Side-chain swaps in a minibinder against a Bacteroidota thiamine-binding protein domain-containing protein

Target sequence, possibly one domain of the full protein: MGALMNFAIFPIDKGDHIGEYVSKVVKHIKESGLTYQFGPMGTIIEAETVTELLKIVDEAYKIMDPISDRIYCVMNMDYNKNKSGMIKAKTESVEKRIGKVAK

Starting binder, 77 residues: GDEELEAELDALLGQENPSPEALLEFAAYYTYMTEGDPDAKEKRRRARDRLLAKLRNSPAPEEEKAEFAEMIEQVMS

Predicted complex (target, then binder):
Amino acid sequence: MGALMNFAIFPIDKGDHIGEYVSKVVKHIKESGLTYQFGPMGTIIEAETVTELLKIVDEAYKIMDPISDRIYCVMNMDYNKNKSGMIKAKTESVEKRIGKVAK
Amino acid sequence: GDEELEAELDALLGQENPSPEALLEFAAYYTYMTEGDPDAKEKRRRARDRLLAKLRNSPAPEEEKAEFAEMIEQVMS
Repeated sequence: MGALMNFAIFPIDKGDHIGEYVSKVVKHIKESGLTYQFGPMGTIIEAETVTELLKIVDEAYKIMDPISDRIYCVMNMDYNKNKSGMIKAKTESVEKRIGKVAK
Repeated sequence: GDEELEAELDALLGQENPSPEALLEFAAYYTYMTEGDPDAKEKRRRARDRLLAKLRNSPAPEEEKAEFAEMIEQVMS
């Protein structure tokens, strides 16, 4: 059973300080123990439940809200009760379309 | 490294009609990946100009393009 989210969140109004806050979100995702892959089209995150993914989004906004007046967020989700290991399949599809991405 | 990032930019810009959202997401990614580089501002300026040119030629509504252009400008400032 698996939920997969392509997730990007970043402050619009921070210019060359964006890395400080994006890094905190990526670190939080890493510490969650969920399988993830950071890339140019966002972070792909896999969880057993949609609720776990929504908790990641909630925590990301808690990081961004105190420091930014305008936050851009993309959430694209695919939930499949009969599937796991979805990140490998998604990465291979992206690489076929645009070539290999940095990992 | 720089070569991989520029190849990713070229790949995005080589798409026929990348969405305004994809252009903005890449703008933020480029800014993140170049943070701390010695020539970061100049790299961002050049990449920004290319991303904005692609957005200008997008079939998206003009009001949407203007909003995304503003966001790309701010993110890559």

The site combines target strand residues Phe10, Phe38, Tyr72 and Val74, loop residues Ile12, Pro40 and Met41, and a helix bearing Ile18 to Ser23. Binder helix 2 lies across this largely nonpolar surface, while helix 4 covers target Ile12 and Tyr72. Binder Arg44 and Glu67 form salt bridges with target Asp16 and Arg70, respectively.

Every structure and outcome here is computed, and none is measured. Each mutant is made from, and compared with, the best design so far, called the baseline.

(1) Y32F/E35F leaves predicted binding about unchanged. Binder Phe32 keeps the ring contacts with target Gly19, Val22, Ser23 and Phe38 but cannot hydrogen-bond to Ser23. Binder Phe35 gives up the glutamate's hydrogen bond to the target Gly19 backbone and only grazes Asp16. Neither bond seems essential, and the starting design remains the baseline.

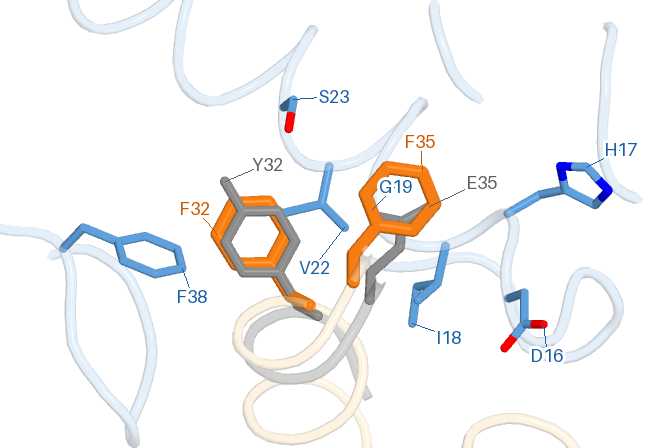
Y32F/E35F near target Asp16, Gly19, Ser23 and Phe38, with old side chains gray, new ones orange and target residues blue. Here and below, any dashes link polar atoms that lie close in one sampled model; the text counts only contacts that most of the models share.

(2) With Y32A/M71F, predicted binding is about the same, and the baseline stays. Binder Ala32 loses most of the tyrosine's packing, and Phe71 keeps target Ile12 and Arg70 but not Tyr72. New contacts elsewhere, including binder Val75 against target Ile18, may compensate.

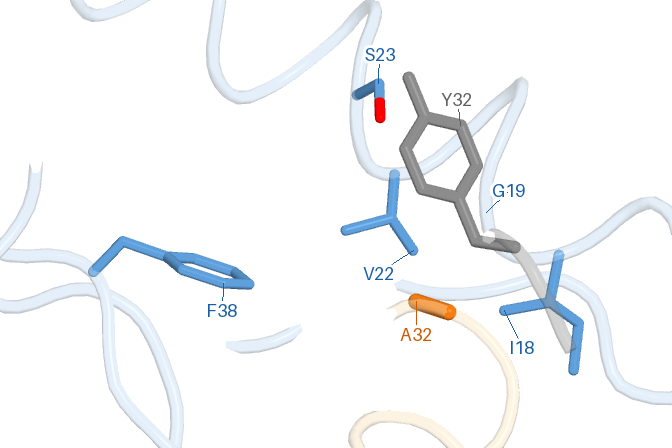
Y32A beside target Ile18, Gly19, Val22, Ser23 and Phe38.

(3) A11V/F26L/A28V greatly reduces predicted binding. In the baseline, binder Phe26 rests on target Pro40 and binder Ala28 on target Phe10, while binder Ala11 has no lasting contact. A branched valine might crowd Phe10, but the mutant cannot be placed reliably on the target, so the cause is unresolved.

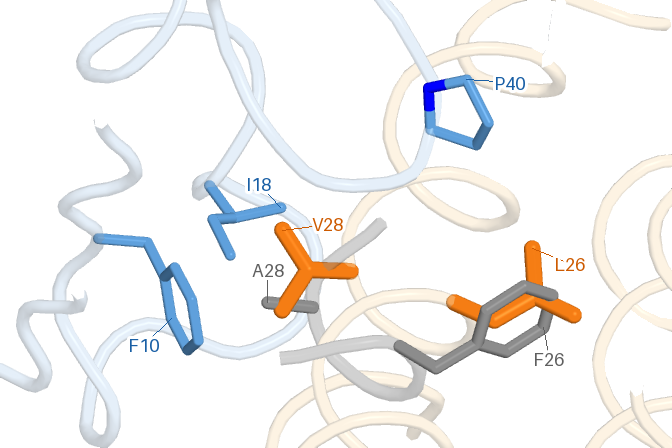
A28V and F26L with target Phe10, Ile18 and Pro40.

(4) E25N/E70K makes no appreciable difference to predicted binding and is not kept. In helix 2, Asn25 trades the glutamate's packing against target Val74 for several glancing contacts. Binder position 70 makes no stable contact with either charge.

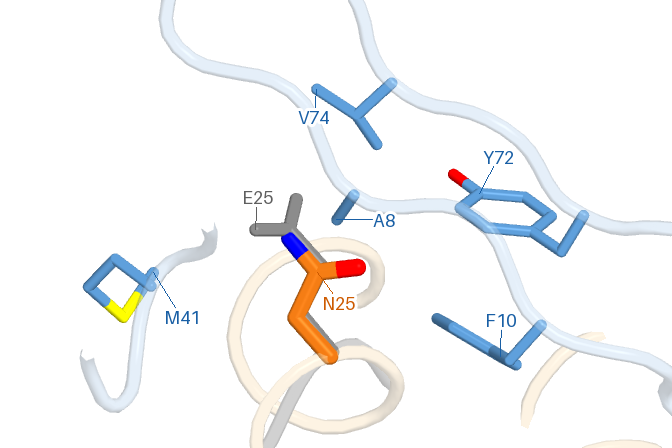
E25N among target Ala8, Phe10, Met41, Tyr72 and Val74.

(5) For E21F, predicted binding is weaker. Binder Glu21, early in helix 2, only brushes target Tyr72, yet the mutant has no well-defined position on the target. That light contact does not explain the loss, although a bulky ring may be hard to accommodate here.

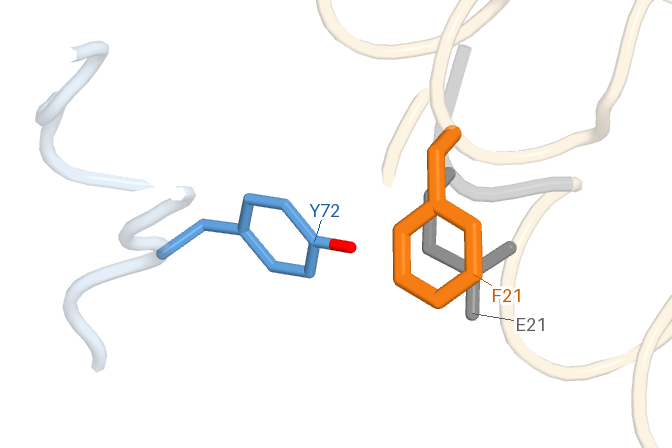
E21F next to target Tyr72.

(6) L24Y/Y29W/S77R makes predicted binding much weaker, leaving no trustworthy model of the complex. In the baseline, binder Leu24 fits among target Phe10, Ile12 and Tyr72, and binder Tyr29 lies along target Phe38, Gly39 and Pro40. The binder's terminal Ser77 merely skims the target. Enlarging two packed side chains may overfill the interface, though no swap is tested alone.

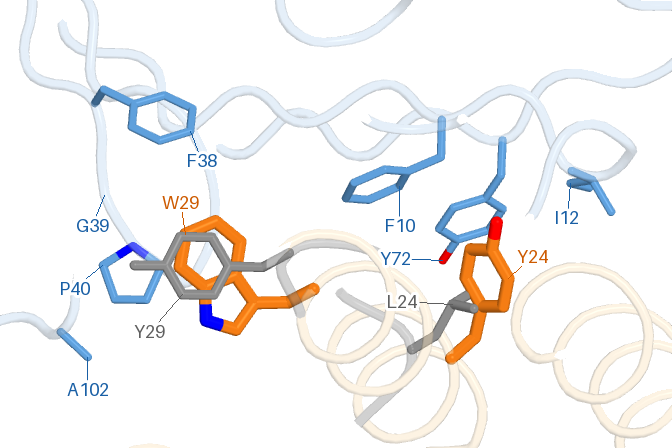
Y29W and L24Y with target Phe10, Ile12, Phe38, Pro40 and Tyr72.

(7) E8Q/A22N improves predicted binding. Binder Asn22 in helix 2 packs against target Met41, which the shorter alanine hardly reaches. In helix 1, Gln8 sheds a negative charge and keeps a light touch on target Pro40. Either change could help beside this nonpolar loop, and both enter the baseline.

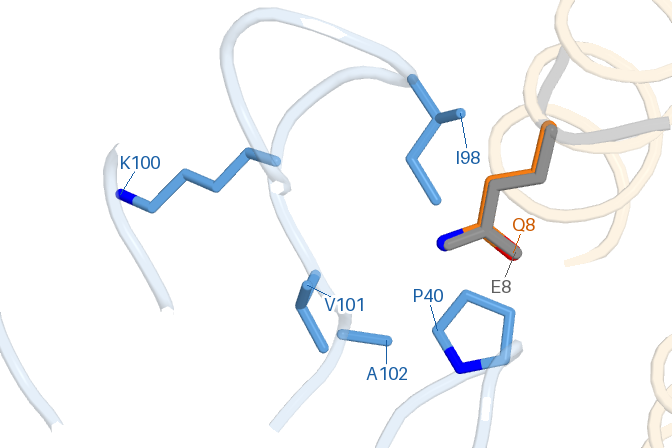
E8Q with target Pro40, Ile98, Lys100, Val101 and Ala102.

(8) With E21W, predicted binding is reduced. The glutamate's faint contact with target Tyr72 gives way to an uncertain binding mode, as with phenylalanine. Binder position 21 appears either to disfavor large aromatics or to need its carboxylate.

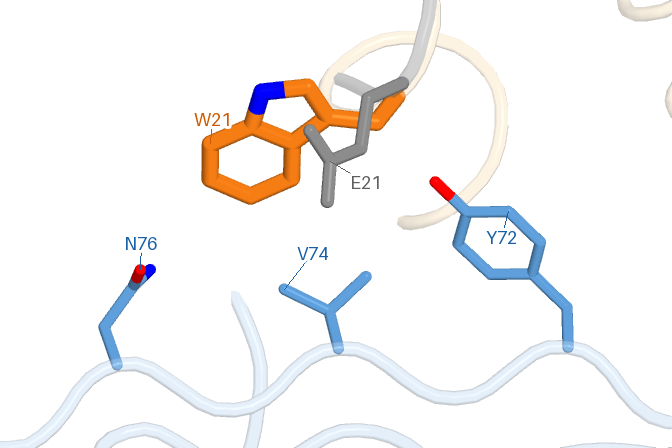
E21W near target Tyr72, Val74 and Asn76.

(9) E25I gives much stronger predicted binding. Where binder Glu25 packs only against target Val74, isoleucine also engages Phe10 and Met41. A branched hydrocarbon probably suits this greasy patch because it fills space without the cost of burying a charge. Binder Gln8 also settles onto target Pro40, and binder Glu21 gains a hydrogen bond to target Tyr72. This mutant becomes the baseline.

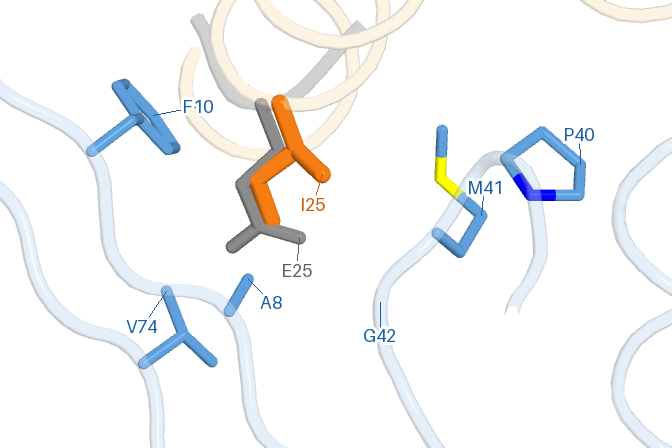
E25I among target Ala8, Phe10, Pro40, Met41 and Val74.

(10) Y32F/A53E/P59N leaves predicted binding essentially unchanged and is not adopted. Binder Tyr32 has no hydrogen bond to target Ser23 in this baseline, and phenylalanine reproduces its packing, again suggesting a dispensable hydroxyl. Binder positions 53 and 59 stay off the interface.

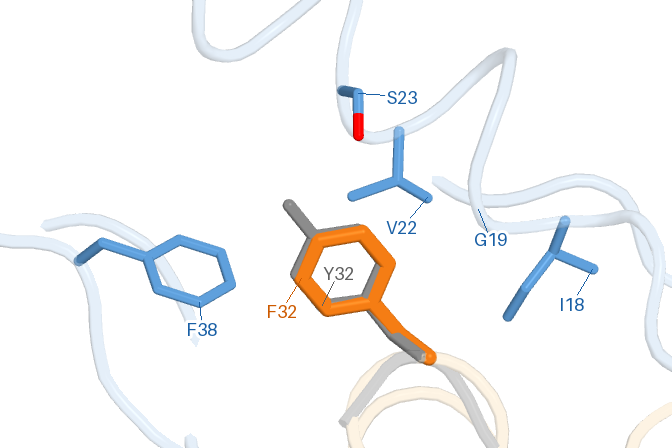
Y32F against target Gly19, Val22, Ser23 and Phe38.

(11) F26Q/E35K weakens predicted binding. Binder Gln26 loses the ring's contact with target Pro40 and only grazes Met41. Binder Lys35, like the glutamate, skims target Asp16, Gly19 and Glu20. Lost aromatic packing against proline is the likelier cause, but the charge reversal cannot be excluded.

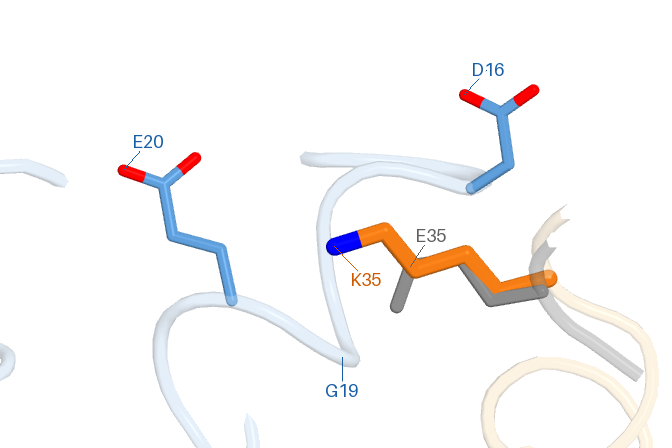
E35K near target Asp16, Gly19 and Glu20.

(12) In the Q15I/I25E mutant, predicted binding is sharply reduced. Restoring binder Glu25 forfeits that position's contacts with target Phe10 and Met41, and binder Gln8 and Glu21 lose their hold on target Pro40 and Tyr72. This mirrors mutant 9. However, the loop swap at binder position 15 also exchanges a hydrogen bond to the target Arg97 backbone for packing against Ile98, and may contribute.

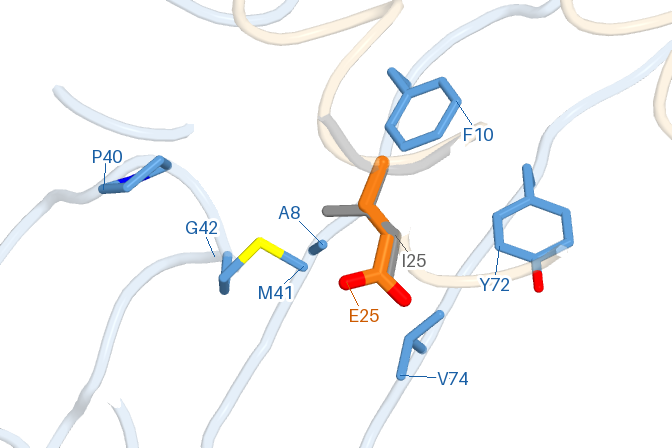
I25E with target Phe10, Met41, Tyr72 and Val74.

(13) F68V/V75A yields far weaker predicted binding. Both swaps shorten side chains in helix 4. Binder Val68 cannot reach target Tyr72 as the phenylalanine does, and binder Ala75 loses target Phe10 and scarcely meets Ile12. Hydrophobic bulk on this helix appears to matter at one or both positions.

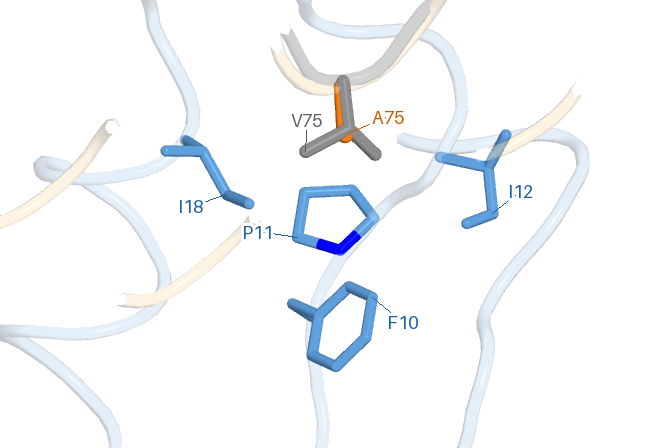
V75A beside target Phe10, Pro11, Ile12 and Ile18.

(14) L24F/I25M/T31L reduces predicted binding markedly. Binder Phe24 keeps the leucine's partners, Met25 loses target Phe10, and Leu31 adds target Asp16 to its Ile18 contact. In helix 4, Met71 and Gln74 part from target Arg70 and Ile12, respectively. Larger side chains on helix 2 may be displacing the neighboring helix.

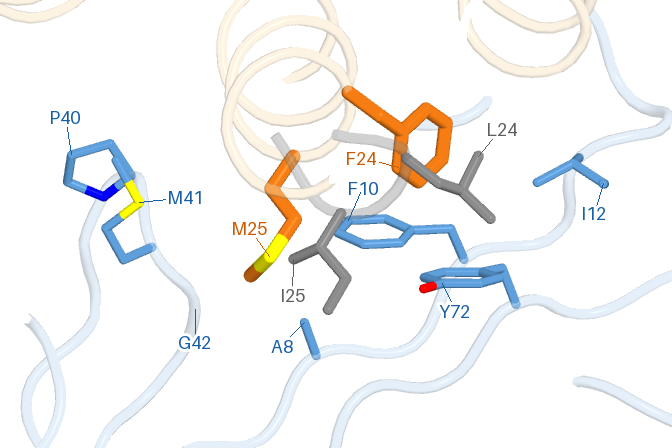
I25M and L24F among target Phe10, Ile12, Met41 and Tyr72.

(15) With E3A/T31S/E35D, predicted binding is improved. Binder Ser31 touches target Ile18 more lightly than threonine does, while loop residue Asp35 packs against target Gly19, which the glutamate only brushes. Shorter side chains may let this end of helix 2 seat more comfortably. Binder position 3 has no stable contact before or after. The contributions are not separated, and all three swaps join the baseline.

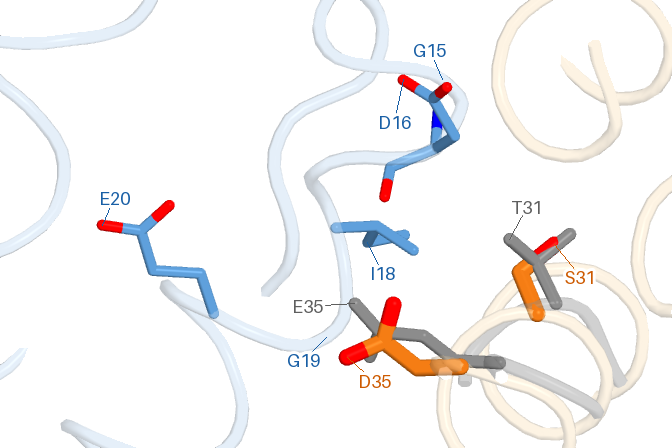
E35D and T31S near target Asp16, Ile18, Gly19 and Glu20.

(16) Q15N/F26Y lowers predicted binding. Binder Tyr26 lies against target Met41 instead of Pro40, and binder Tyr29 loses target Gly39 while gaining Ala8. Neither amide at binder position 15 holds a contact here, so the added hydroxyl plausibly disturbs the fit around the proline loop.

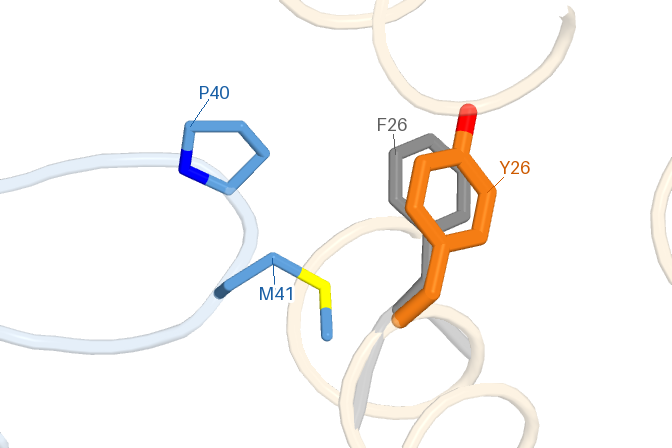
F26Y beside target Pro40 and Met41.

(17) For E21P/E67M, predicted binding is weaker. Binder Pro21 loses the hydrogen bond to target Tyr72 and most of the packing against Tyr72 and Val74. Binder Met67 cannot keep the salt bridge to target Arg70, which pairs with binder Glu70 instead. The substitute bridge apparently does not offset these losses.

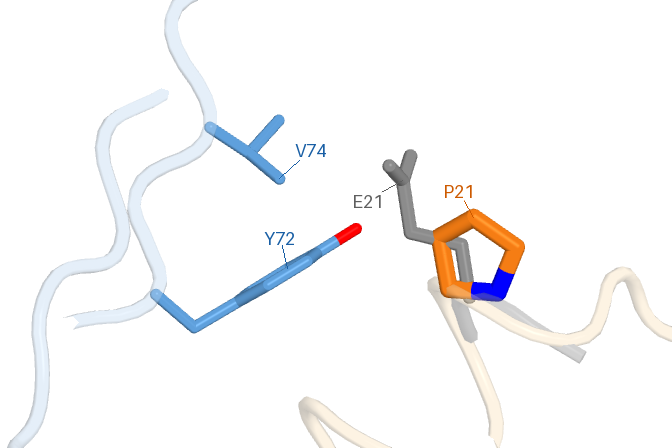
E21P with target Tyr72 and Val74.

(18) A11G/L24I/Y29N causes a large drop in predicted binding. Binder Ile24 loses target Ile12, and binder Glu21 disengages from target Tyr72. Binder Asn29 still meets target Phe38 and Pro40 and adds hydrogen bonds to the Gly39 and Pro40 backbone, but these may be poor payment for an aromatic ring. Binder Gly11, off the interface, could also destabilize helix 1.

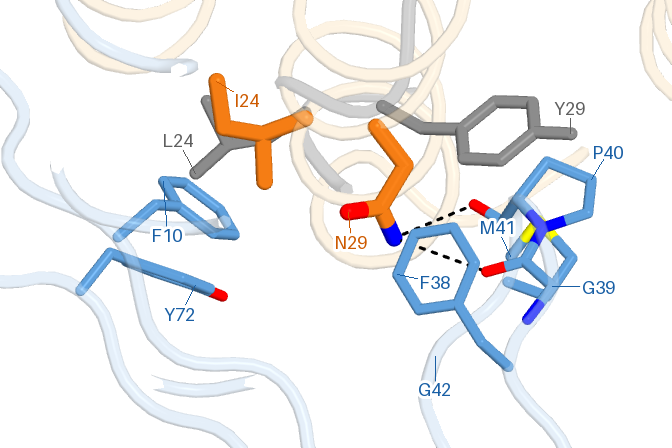
Y29N and L24I with target Phe10, Phe38, Gly39, Pro40 and Tyr72.

(19) Q15A/I25Q/F26L leaves predicted binding much weaker. Binder Gln25 retains target Met41 and Val74 and hydrogen-bonds to the Met41 backbone, but brings a polar amide into a nonpolar patch. Binder Leu26 shifts from target Pro40 to Met41, and binder Gln8 also leaves Pro40. Since binder position 15 remains out of contact, the two helix 2 swaps are the likelier causes.

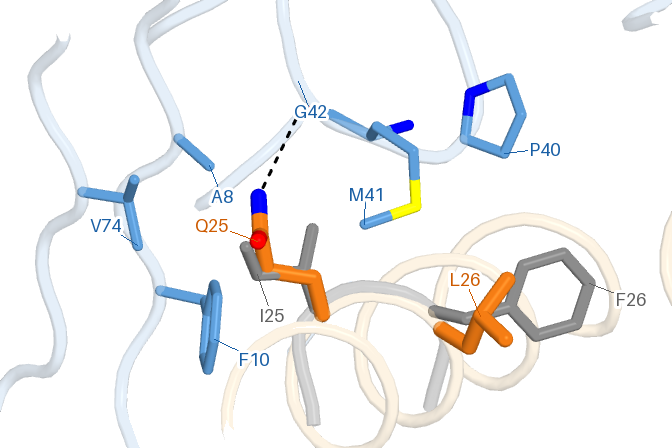
I25Q and F26L among target Phe10, Pro40, Met41 and Val74.

The best design overall is mutant 15, which carries E3A/E8Q/A22N/E25I/T31S/E35D. Its predicted binding is much stronger than that of the starting binder, and its interface is modelled with confidence.

Final binder: GDAELEAQLDALLGQENPSPENLLIFAAYYSYMTDGDPDAKEKRRRARDRLLAKLRNSPAPEEEKAEFAEMIEQVMS

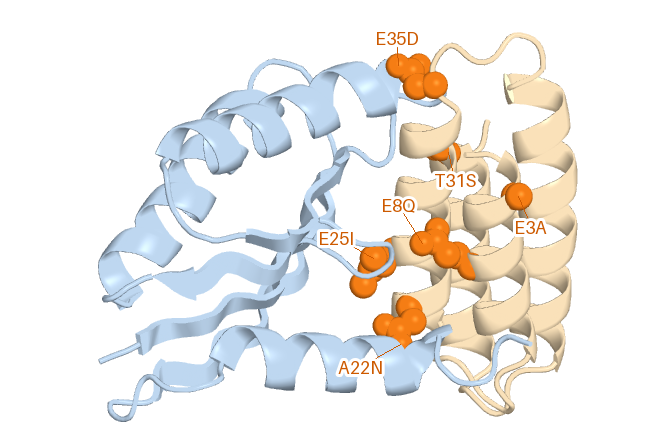
The final complex, with the target pale blue, the binder pale orange and side chains that differ from the start as orange spheres.

The predictions favor a closely fitted nonpolar face on binder helix 2. The clearest preference is for Ile25 against target Met41 and Val74, the only gain traced to a single swap. Combined swaps support keeping binder Leu24 and Ala28 over target Phe10, binder Phe26 and Tyr29 on the target Pro40 loop, and binder Phe68 and Val75 against target Tyr72, Phe10 and Ile12. At the rim, the favored design pairs binder Glu21 with target Tyr72, binder Glu67 with target Arg70, and binder Gln8 and Asn22 with target Pro40 and Met41. It places the short Ser31 and Asp35 by the target helix, while binder position 32 appears tolerant.

The predictions argue against large aromatics at binder position 21, charged or polar residues at 25, and, less directly, replacing Phe26, enlarging Leu24 or trimming the hydrophobic face of helix 4. Mutants that gain backbone hydrogen bonds while giving up central hydrophobic side chains are predicted to bind much more weakly.